Biochemist: A tryptophan on a loop of our target, a YHS domain protein, sits among residues from both chains of an antibody Fv. Numbering runs sequentially along each chain.

The target is: MLFVLTLVFTAGVNAKKLNLDKDQLALEGYDPVSYFSEEPMKGYPALQIRHNQVLYYFENEENRLAFSENPEKYVPAYGGWCAWAMLDGDKVEVDPLSYKIINGKNHLYYNGFWGDTLAKWNKKAGKDGEQSLIDVADKEWAEID

The starting Fv is: VH: QVQLQESGPGLVKPSETLSLTCTVSGFIVSEAGLHWVRQAPGKGLEWLGVILDGGGTKYNTPFTSRLTISVDTSKNQFSLKLSSVTAADTAVYYCARMYFFSMPHWGQGTLVTVSS VL: EIVLTQSPDFQSVTPKEKVTITCRASQSVGDLLHWYQQKPDQSPKLLIKHASDLYSGIPSRFSGSGSGTDFTLTINSLEAEDAATYYCQQTNSSILTFGQGTKLEIK

The two are predicted to dock like this:
């Protein structure tokens, strides 16, 4: 029976802190697959998957199945933290309705009293090129432990 | 290189309007939250208010009737007007830029004395 | 309004010692609490952002910890140049507030 125990322990050592609630729920319960279609949709607790110890809700069974077949396609960039703040390596909360799909990944943005960071991202991307922002944020995210 | 510099009269008479300008470089005034903070002699820091990148303002509660913060994008400046001043408004006034929800960039401060 | 209460108000300290300054918020500020150093006749200088993130160019003897309502600034092995007044600040509310300040002097 020793083979069963070794297969259960697949969680990564040194996992980064992710943007989750107290119940390990991602995206404030928004369906991670829905971002890749018409609009982000609230998921139902009855339709859920736990992937790498993160809880995801889904709006429908088709989306739940799509996630189960390829979870890494739908998991948000930077652990769900604000992509604008990630340019400086900062973990900042997001508005789950403030997003942009870039290079096939869901990027999320703070939008609140202190500003609309998706708008700031788009303005800077127009000046510097969006891929240059992605390269910076990706590097910062990789360096956070 | 981000820089902020306060300017304006160092002496203001009671009941008049205190008016200061912050000239900025290394960023465009419409791209950041821009704050005024003051410090009375020997006292702590007191936040006055902010003008946001969309032009909205928020003022600390004691100042809502007397304070106006505005921006002049053509000069890359923002300003503070505080009406009906008293000796209690004597302070060093700082302008500051918010960046990722903290304030890494401050002007050097300018002392304004309210005296007859 | 979120009130930040620092402790102590004043401390006379010996070089090379560890110094701890606390900041208590009247309600949760998450991790949106920041620490500033101010020397006489100078502008405040950002030390720690977001409770625990050391700002660029700040010596590693400075560290911050905490979340929610209870926060700590620590100076490991105090140096003479660290004599200053230290302020915490929250940016969780649309009305920003500072703590009352903690003045450190060298014995």
């Amino acid at each position: 029976m020793l083979f069963v125990l070794t297969l259960v322990f697949t969680a990564g050592v040194n996992a980064k802190k992710l943007n989750l609630d107290k119940d390990q729920l991602a995206l404030e319960g928004y369906d991670p697959v829905s971002y890749f279609s018409e609009e982000p949709m609230k998921g139902y607790p009855a339709l859920q998957i736990r992937h790498n110890q993160v809880l995801y809700y889904f709006e429908n069974e088709e989306n739940r199945l799509a996630f189960s077949e390829n979870p890494e396609k739908y998991v948000p960039a930077y652990g769900g933290w604000c992509a604008w703040a990630m340019l400086d390596g900062d973990k900042v909360e997001v508005d789950p309705l403030s997003y942009k799909i870039i290079n096939g990944k869901n990027h999320l943005y703070y939008n609140g009293f202190w500003g609309d960071t998706l708008a700031k991202w788009n303005k800077k991307a127009g000046k510097d090129g969006e891929q240059s922002l992605i390269d910076v944020a990706d590097k910062e995210w990789a360096e956070i432990d | 290189q981000v820089q902020l510099q306060e300017s304006g009269p160092g002496l203001v008479k009671p009941s008049e309007t205190l008016s200061l300008t912050c000239t900025v470089s290394g960023f465009i005034v419409s791209e950041a939250g821009l704050h005024w903070v003051r410090q009375a002699p020997g006292k702590g820091l007191e936040w006055l208010g902010v003008i946001l990148d969309g032009g909205g303002t928020k003022y600390n509660t004691p100042f809502t009737s007397r304070l106006t913060i505005s921006v002049d994008t053509s000069k890359n400046q923002f300003s503070l007007k505080l009406s009906s001043v008293t000796a209690a408004d004597t302070a060093v006034y700082y302008c500051a830029r918010m960046y990722f929800f903290s304030m890494p960039h401050w002007g050097q401060g300018t002392l304004v004395t309210v005296s007859s | 309004e979120i009130v930040l209460t620092q402790s102590p108000d004043f401390q006379s300290v010996t070089p090379k010692e560890k110094v701890t300054i606390t900041c208590r918020a009247s309600q949760s500020v998450g991790d949106l609490l920041h620490w500033y150093q101010q020397k006489p006749d100078q502008s405040p200088k950002l030390l720690i952002k977001h409770a625990s993130d050391l700002y660029s160019g700040i010596p590693s003897r400075f560290s911050g910890s905490g979340s929610g309502t209870d926060f700590t600034l620590t100076i490991n092995s105090l140096e003479a140049e660290d004599a200053a007044t230290y302020y915490c600040q929250q940016t969780n509310s649309s009305i920003l507030t500072f703590g009352q300040g903690t003045k450190l002097e060298i014995k």

Structural biologist: That is Trp114, beside Phe113. Every structure and binding outcome here is computed, with no measurement behind it. We'll call antibody residues heavy-chain or light-chain; the others belong to the target.

Biochemist: Light-chain Asp53, in CDR-L2, lies near the like-charged Asp90. Would Asp53Lys strengthen the grip?

Structural biologist: Yes, predicted binding strengthens, making this the current lead. The lysine forms salt bridges with Asp90 and Glu140 and hydrogen-bonds to the Asp88 backbone. Turning repulsion into attraction probably explains the gain.

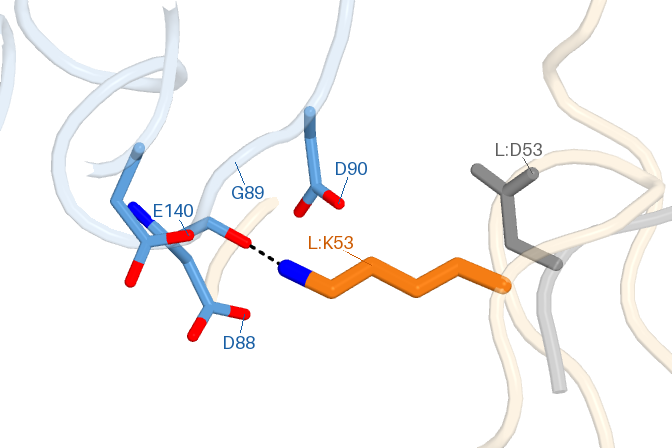
Light-chain Asp53Lys near Asp88, Asp90 and Glu140, with the old side chain gray, the new one orange and target residues blue. The close-ups each come from a single predicted structure, whose polar contacts are dashed; the text goes by what most predictions agree on, which may be fewer bonds.

Biochemist: Heavy-chain Gly33 in CDR-H1 and light-chain Asn92 in CDR-L3 make no lasting contact. Is Gly33Ile with Asn92Lys better, worse or the same?

Structural biologist: Better in the prediction, and both carry forward. The isoleucine rests against Trp114, while the lysine lies along Glu93 and pairs with its charge. Either new contact could be responsible.

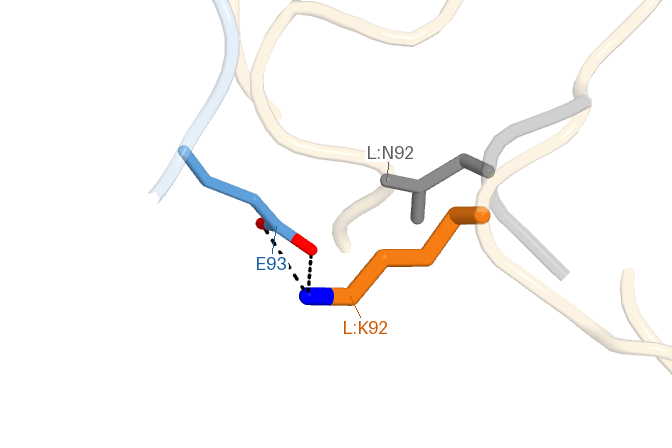
Light-chain Asn92Lys beside target Glu93.

Biochemist: Light-chain Leu32, in CDR-L1, touches Glu93. Would Leu32Lys be worth keeping?

Structural biologist: Not especially; modelled binding barely changes, so leucine stays. The lysine forms a salt bridge with Glu93, but light-chain Lys92 loses its packing there. With other contacts also shifting, gains and losses may cancel.

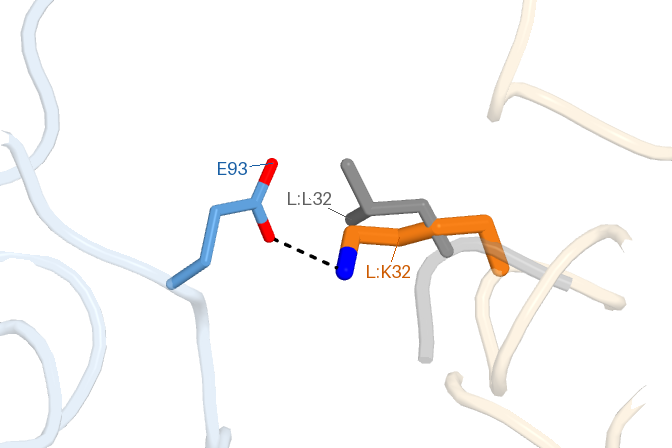
Light-chain Leu32Lys beside target Glu93.

Biochemist: Heavy-chain Val50, in CDR-H2, touches Phe113 and Trp114, and light-chain Asp31, in CDR-L1, pairs with Lys17. Is Val50Ile with Asp31Gln favourable?

Structural biologist: Unfavourable, as computed, so neither stays. Isoleucine meets the same rings, but heavy-chain Leu52 loses Trp114, and glutamine only grazes Lys17 and Lys91. The cause could be crowding, or surrendering a salt bridge for little in return.

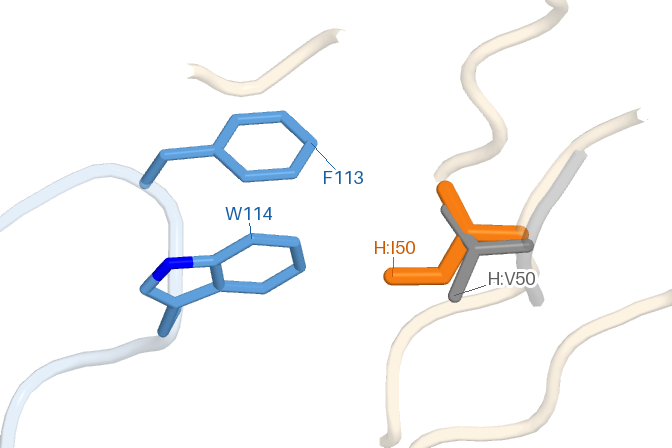
Heavy-chain Val50Ile with target Phe113 and Trp114.

Biochemist: Heavy-chain Ile33 rests on Trp114. Would Ile33Trp tighten the grip?

Structural biologist: No, the predicted grip is far weaker, and isoleucine remains. The new ring reaches Trp114 and Lys120, but packing is lost between heavy-chain Val50 and Phe113, and between light-chain Lys92 and Glu93. Its rigid bulk may displace the target.

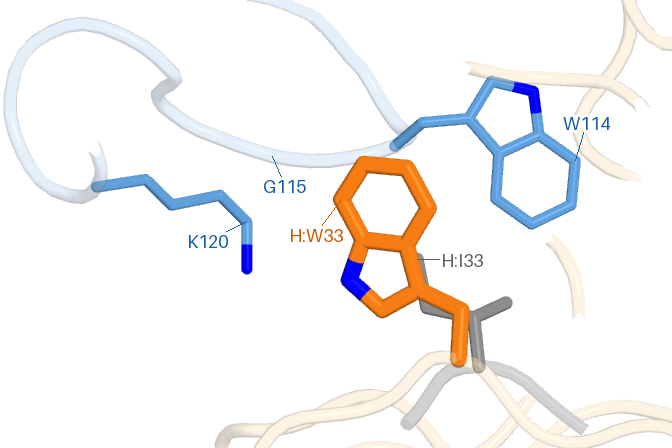
Heavy-chain Ile33Trp with target Trp114 and Lys120.

Biochemist: Heavy-chain Phe101, in CDR-H3, nestles against Val92, Tyr110 and Trp114. How does Phe101Asn compare with the current lead?

Structural biologist: Far worse in the model, so it is dropped. Asparagine retains only Trp114. A small polar side chain probably cannot fill this hydrophobic patch.

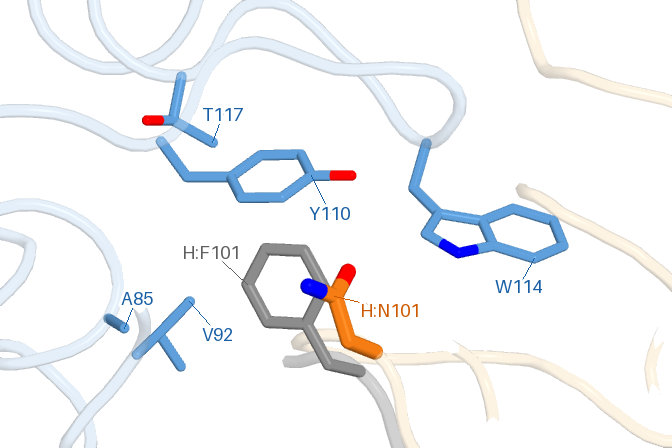
Heavy-chain Phe101Asn among target Val92, Tyr110 and Trp114.

Biochemist: Light-chain Ser94, in CDR-L3, touches Phe113. Would Ser94Phe be worth adopting?

Structural biologist: No, predicted binding declines. Phenylalanine still touches Phe113 and finds no additional partner. The contacts don't explain the decline.

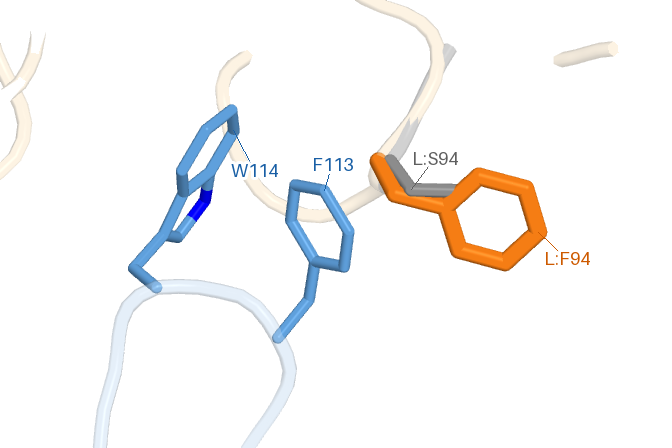
Light-chain Ser94Phe near target Phe113 and Trp114.

Biochemist: Heavy-chain Ile33 and Phe101 share Trp114, with the latter also on Val92 and Tyr110. Is Ile33Glu with Phe101Trp favourable or unfavourable?

Structural biologist: Neither; it looks neutral in the prediction, and the current lead stands. The tryptophan adds Trp84, Ala85 and Thr117. The glutamate gives up Trp114 and pairs with Lys120, which heavy-chain Asp53 loses. Broader packing at one position may offset lost packing at the other.

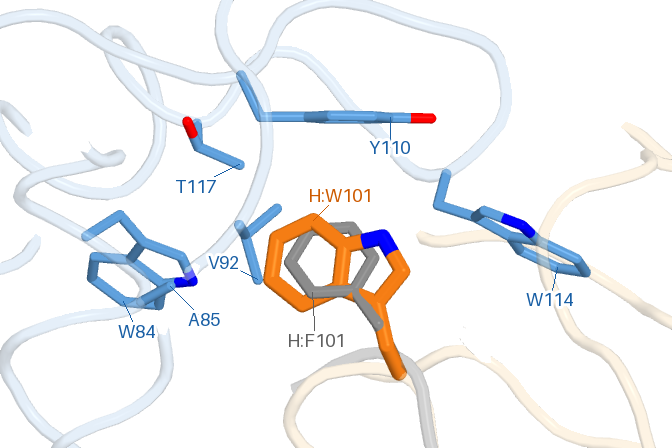
Heavy-chain Phe101Trp among target Trp84, Ala85, Val92, Tyr110, Trp114 and Thr117.

Biochemist: Heavy-chain Leu52, in CDR-H2, touches Phe113 and Trp114. Would Leu52Tyr strengthen binding, combined with heavy-chain Phe101Ile in that hydrophobic patch?

Structural biologist: No, computed binding weakens sharply, and both are dropped. The tyrosine keeps only Trp114, and heavy-chain Val50 and Lys58 also lose Phe113. The isoleucine keeps Tyr110 and Trp114 but misses Val92. Thinner packing is the likely cost, though neither substitution can be singled out.

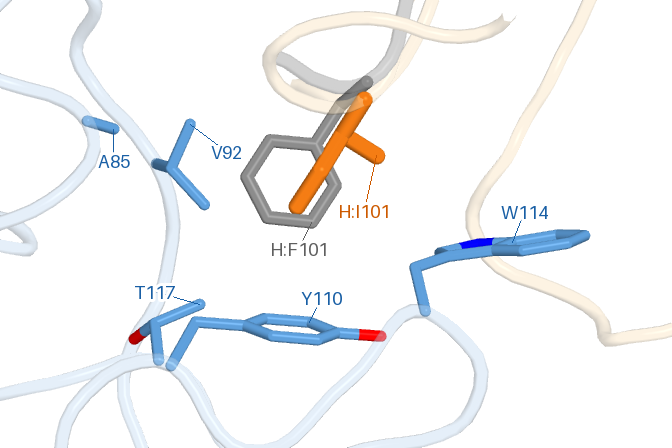
Heavy-chain Phe101Ile among target Val92, Tyr110 and Trp114.

Biochemist: Light-chain Asp31 still has its salt bridge with Lys17. Is Asp31Leu better, worse or the same?

Structural biologist: Far better by prediction, and it becomes the current lead. Leucine lies against Lys17 and Trp81, although light-chain His50 loses a hydrogen bond to Asp90. Lysine's hydrocarbon stem and the tryptophan ring apparently offer a nonpolar surface that suits leucine more than aspartate or glutamine.

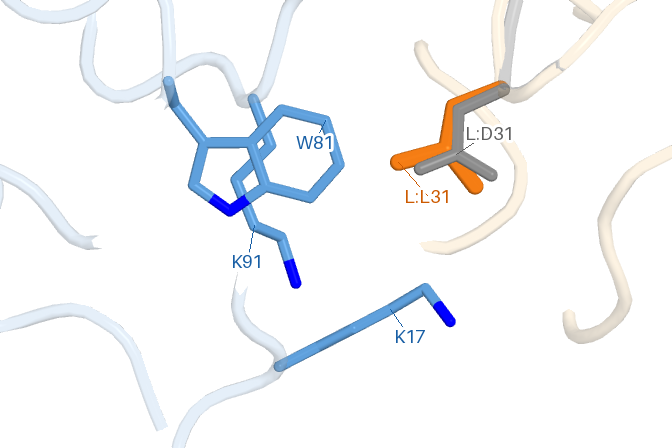
Light-chain Asp31Leu near target Lys17, Trp81 and Lys91.

Biochemist: Light-chain Leu32 touches Glu93, and light-chain His50, in CDR-L2, touches Asp90. Would Leu32Tyr with His50Trp be worth keeping?

Structural biologist: No, modelled binding falls steeply. Each new residue hydrogen-bonds to its predecessor's partner, and the tryptophan also reaches Val92. However, light-chain Leu31 loses both Lys17 and Trp81, and light-chain Lys49 loses packing against Asp90. One or both larger rings may push their neighbours out of place.

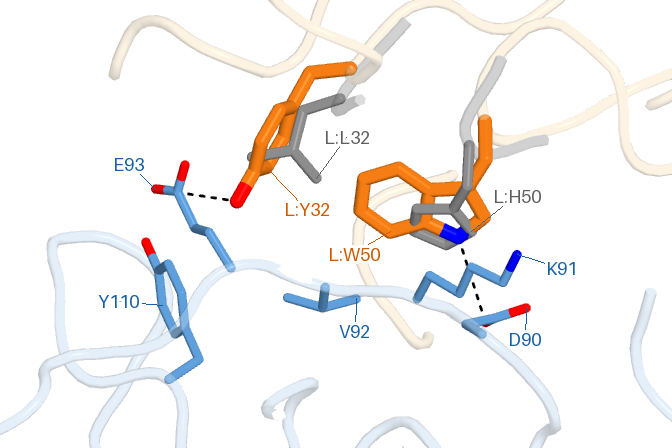
Light-chain His50Trp and Leu32Tyr near target Asp90, Val92 and Glu93.

Biochemist: With light-chain Leu32 on Glu93 and light-chain Leu96, in CDR-L3, on Trp114, is Leu32Phe with Leu96Val favourable?

Structural biologist: Favourable, as predicted binding goes, and both join the current lead. Phenylalanine spans Val92, Glu93 and Tyr110, while valine keeps Trp114. The ring's wider reach is a plausible reason, but this step doesn't separate the two substitutions.

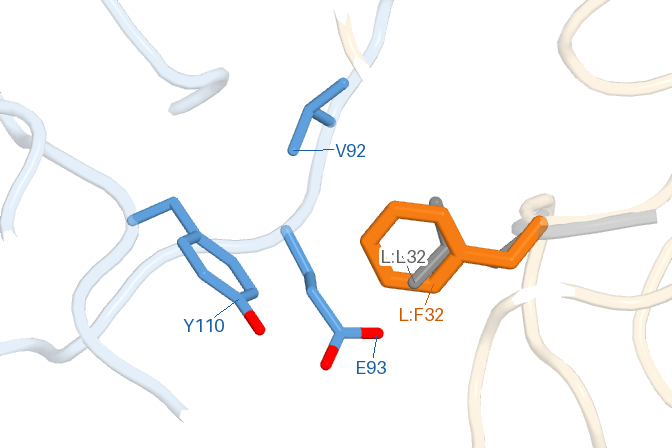
Light-chain Leu32Phe with target Val92, Glu93 and Tyr110.

Biochemist: Heavy-chain Phe101 contacts Val92, Tyr110 and Trp114, and light-chain Lys92 pairs with Glu93. Would Phe101His with Lys92Tyr strengthen the grip?

Structural biologist: No, the expected grip weakens, so neither is kept. Histidine retains the two aromatic partners but loses Val92, and tyrosine merely brushes Glu93. Reduced packing and the missing salt bridge could both contribute.

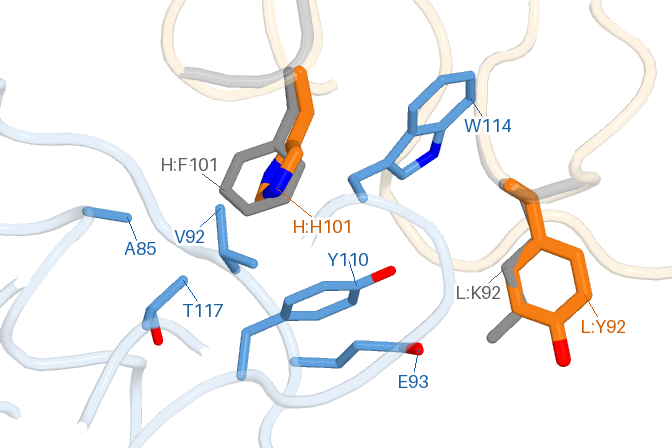
Heavy-chain Phe101His and light-chain Lys92Tyr near target Val92, Glu93, Tyr110 and Trp114.

Biochemist: Heavy-chain Asp53, in CDR-H2, forms a salt bridge with Lys120. Is Asp53Ser better or worse than the current lead?

Structural biologist: About the same in the model, and aspartate stays. Serine has no persistent contact, suggesting that the bridge adds little. Water can compete effectively for such charged groups.

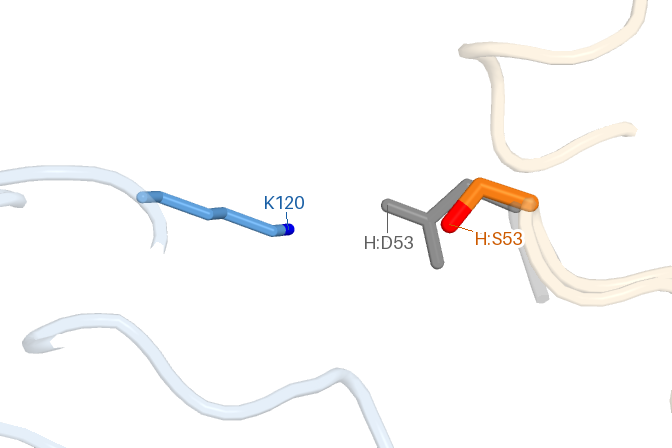
Heavy-chain Asp53Ser near target Lys120.

Biochemist: Heavy-chain Glu31, in CDR-H1, now only skims Lys123. Would Glu31Asp be worth adopting?

Structural biologist: Not especially; predicted binding hardly moves, so glutamate remains. Aspartate has the same charge and an equally faint contact, so presumably little is at stake.

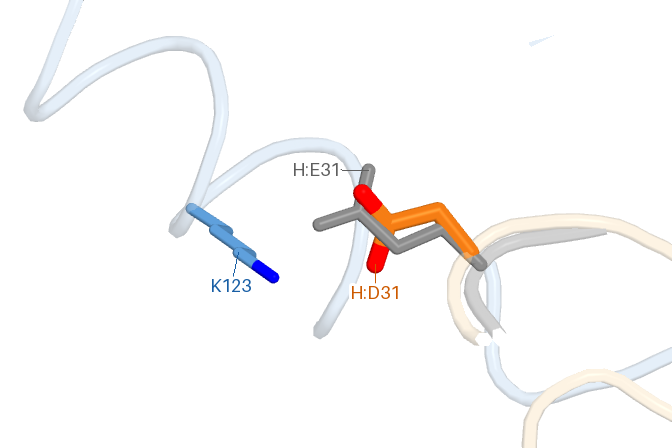
Heavy-chain Glu31Asp near target Lys123.

Biochemist: Heavy-chain Ile33 touches Trp114, and heavy-chain Asp53 pairs with Lys120. Is Ile33Arg with Asp53Glu favourable or unfavourable?

Structural biologist: Neither; the computed result is neutral, and the current lead stands. Arginine keeps Trp114 and glutamate keeps the bridge. Placing a positive charge near Lys120 may offset the contacts gained by light-chain Lys49 with the Asp88 backbone and by light-chain His50 with Val92.

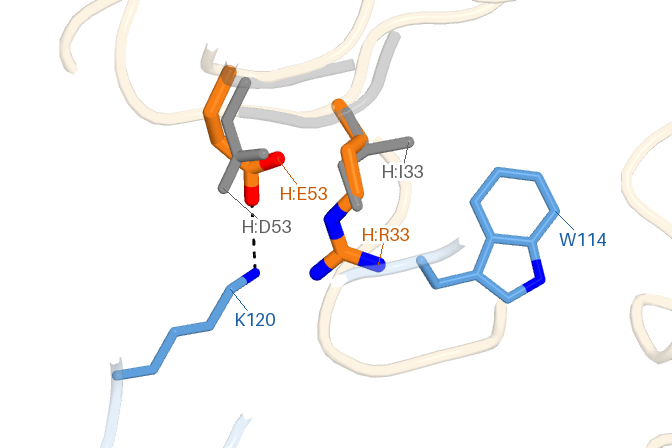
Heavy-chain Ile33Arg and Asp53Glu near target Trp114 and Lys120.

Biochemist: Which design comes out best overall?

Structural biologist: The one with heavy-chain Gly33Ile and light-chain Asp31Leu, Leu32Phe, Asp53Lys, Asn92Lys and Leu96Val. It is predicted to bind far better than the start, with a confidently modelled interface.

Its sequence is: VH: QVQLQESGPGLVKPSETLSLTCTVSGFIVSEAILHWVRQAPGKGLEWLGVILDGGGTKYNTPFTSRLTISVDTSKNQFSLKLSSVTAADTAVYYCARMYFFSMPHWGQGTLVTVSS VL: EIVLTQSPDFQSVTPKEKVTITCRASQSVGLFLHWYQQKPDQSPKLLIKHASKLYSGIPSRFSGSGSGTDFTLTINSLEAEDAATYYCQQTKSSIVTFGQGTKLEIK

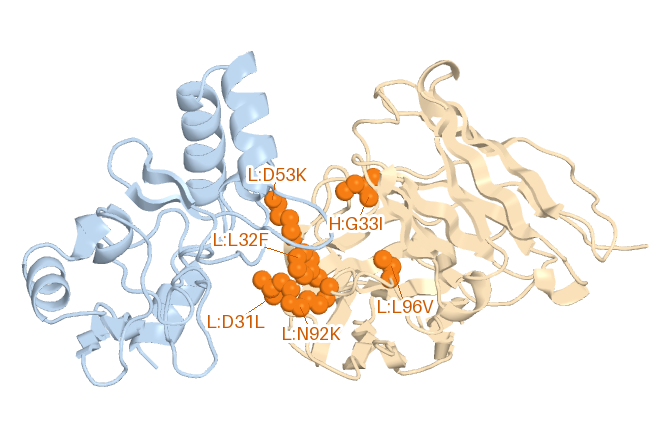
The final complex, with the target pale blue, the antibody pale orange and side chains that differ from the start as orange spheres.

Biochemist: So what does this target want from a binder?

Structural biologist: The predictions favour a largely hydrophobic cradle for Phe113 and Trp114, including heavy-chain Ile33, Val50, Leu52 and Met98 and light-chain Val96, with a backbone hydrogen bond between light-chain Thr91 and Trp114. Heavy-chain Phe100 covers Trp84, Ala85 and Asp88. Heavy-chain position 101 appears to need a large hydrophobic ring reaching Val92, Tyr110 and Trp114.

They also favour light-chain Leu31 against Lys17 and Trp81, and light-chain Lys53 by the acidic stretch around Asp90, though in the final model that lysine holds the Asp88 and Gly89 backbone instead of forming salt bridges. Light-chain Phe32 and Lys92 suit the surface around Glu93, but each is supported only as part of a pair.

They disfavour a small polar residue at heavy-chain 101, tryptophan at heavy-chain 33, phenylalanine at light-chain 94, and added bulk that costs neighbours their hold on Phe113 or Trp81.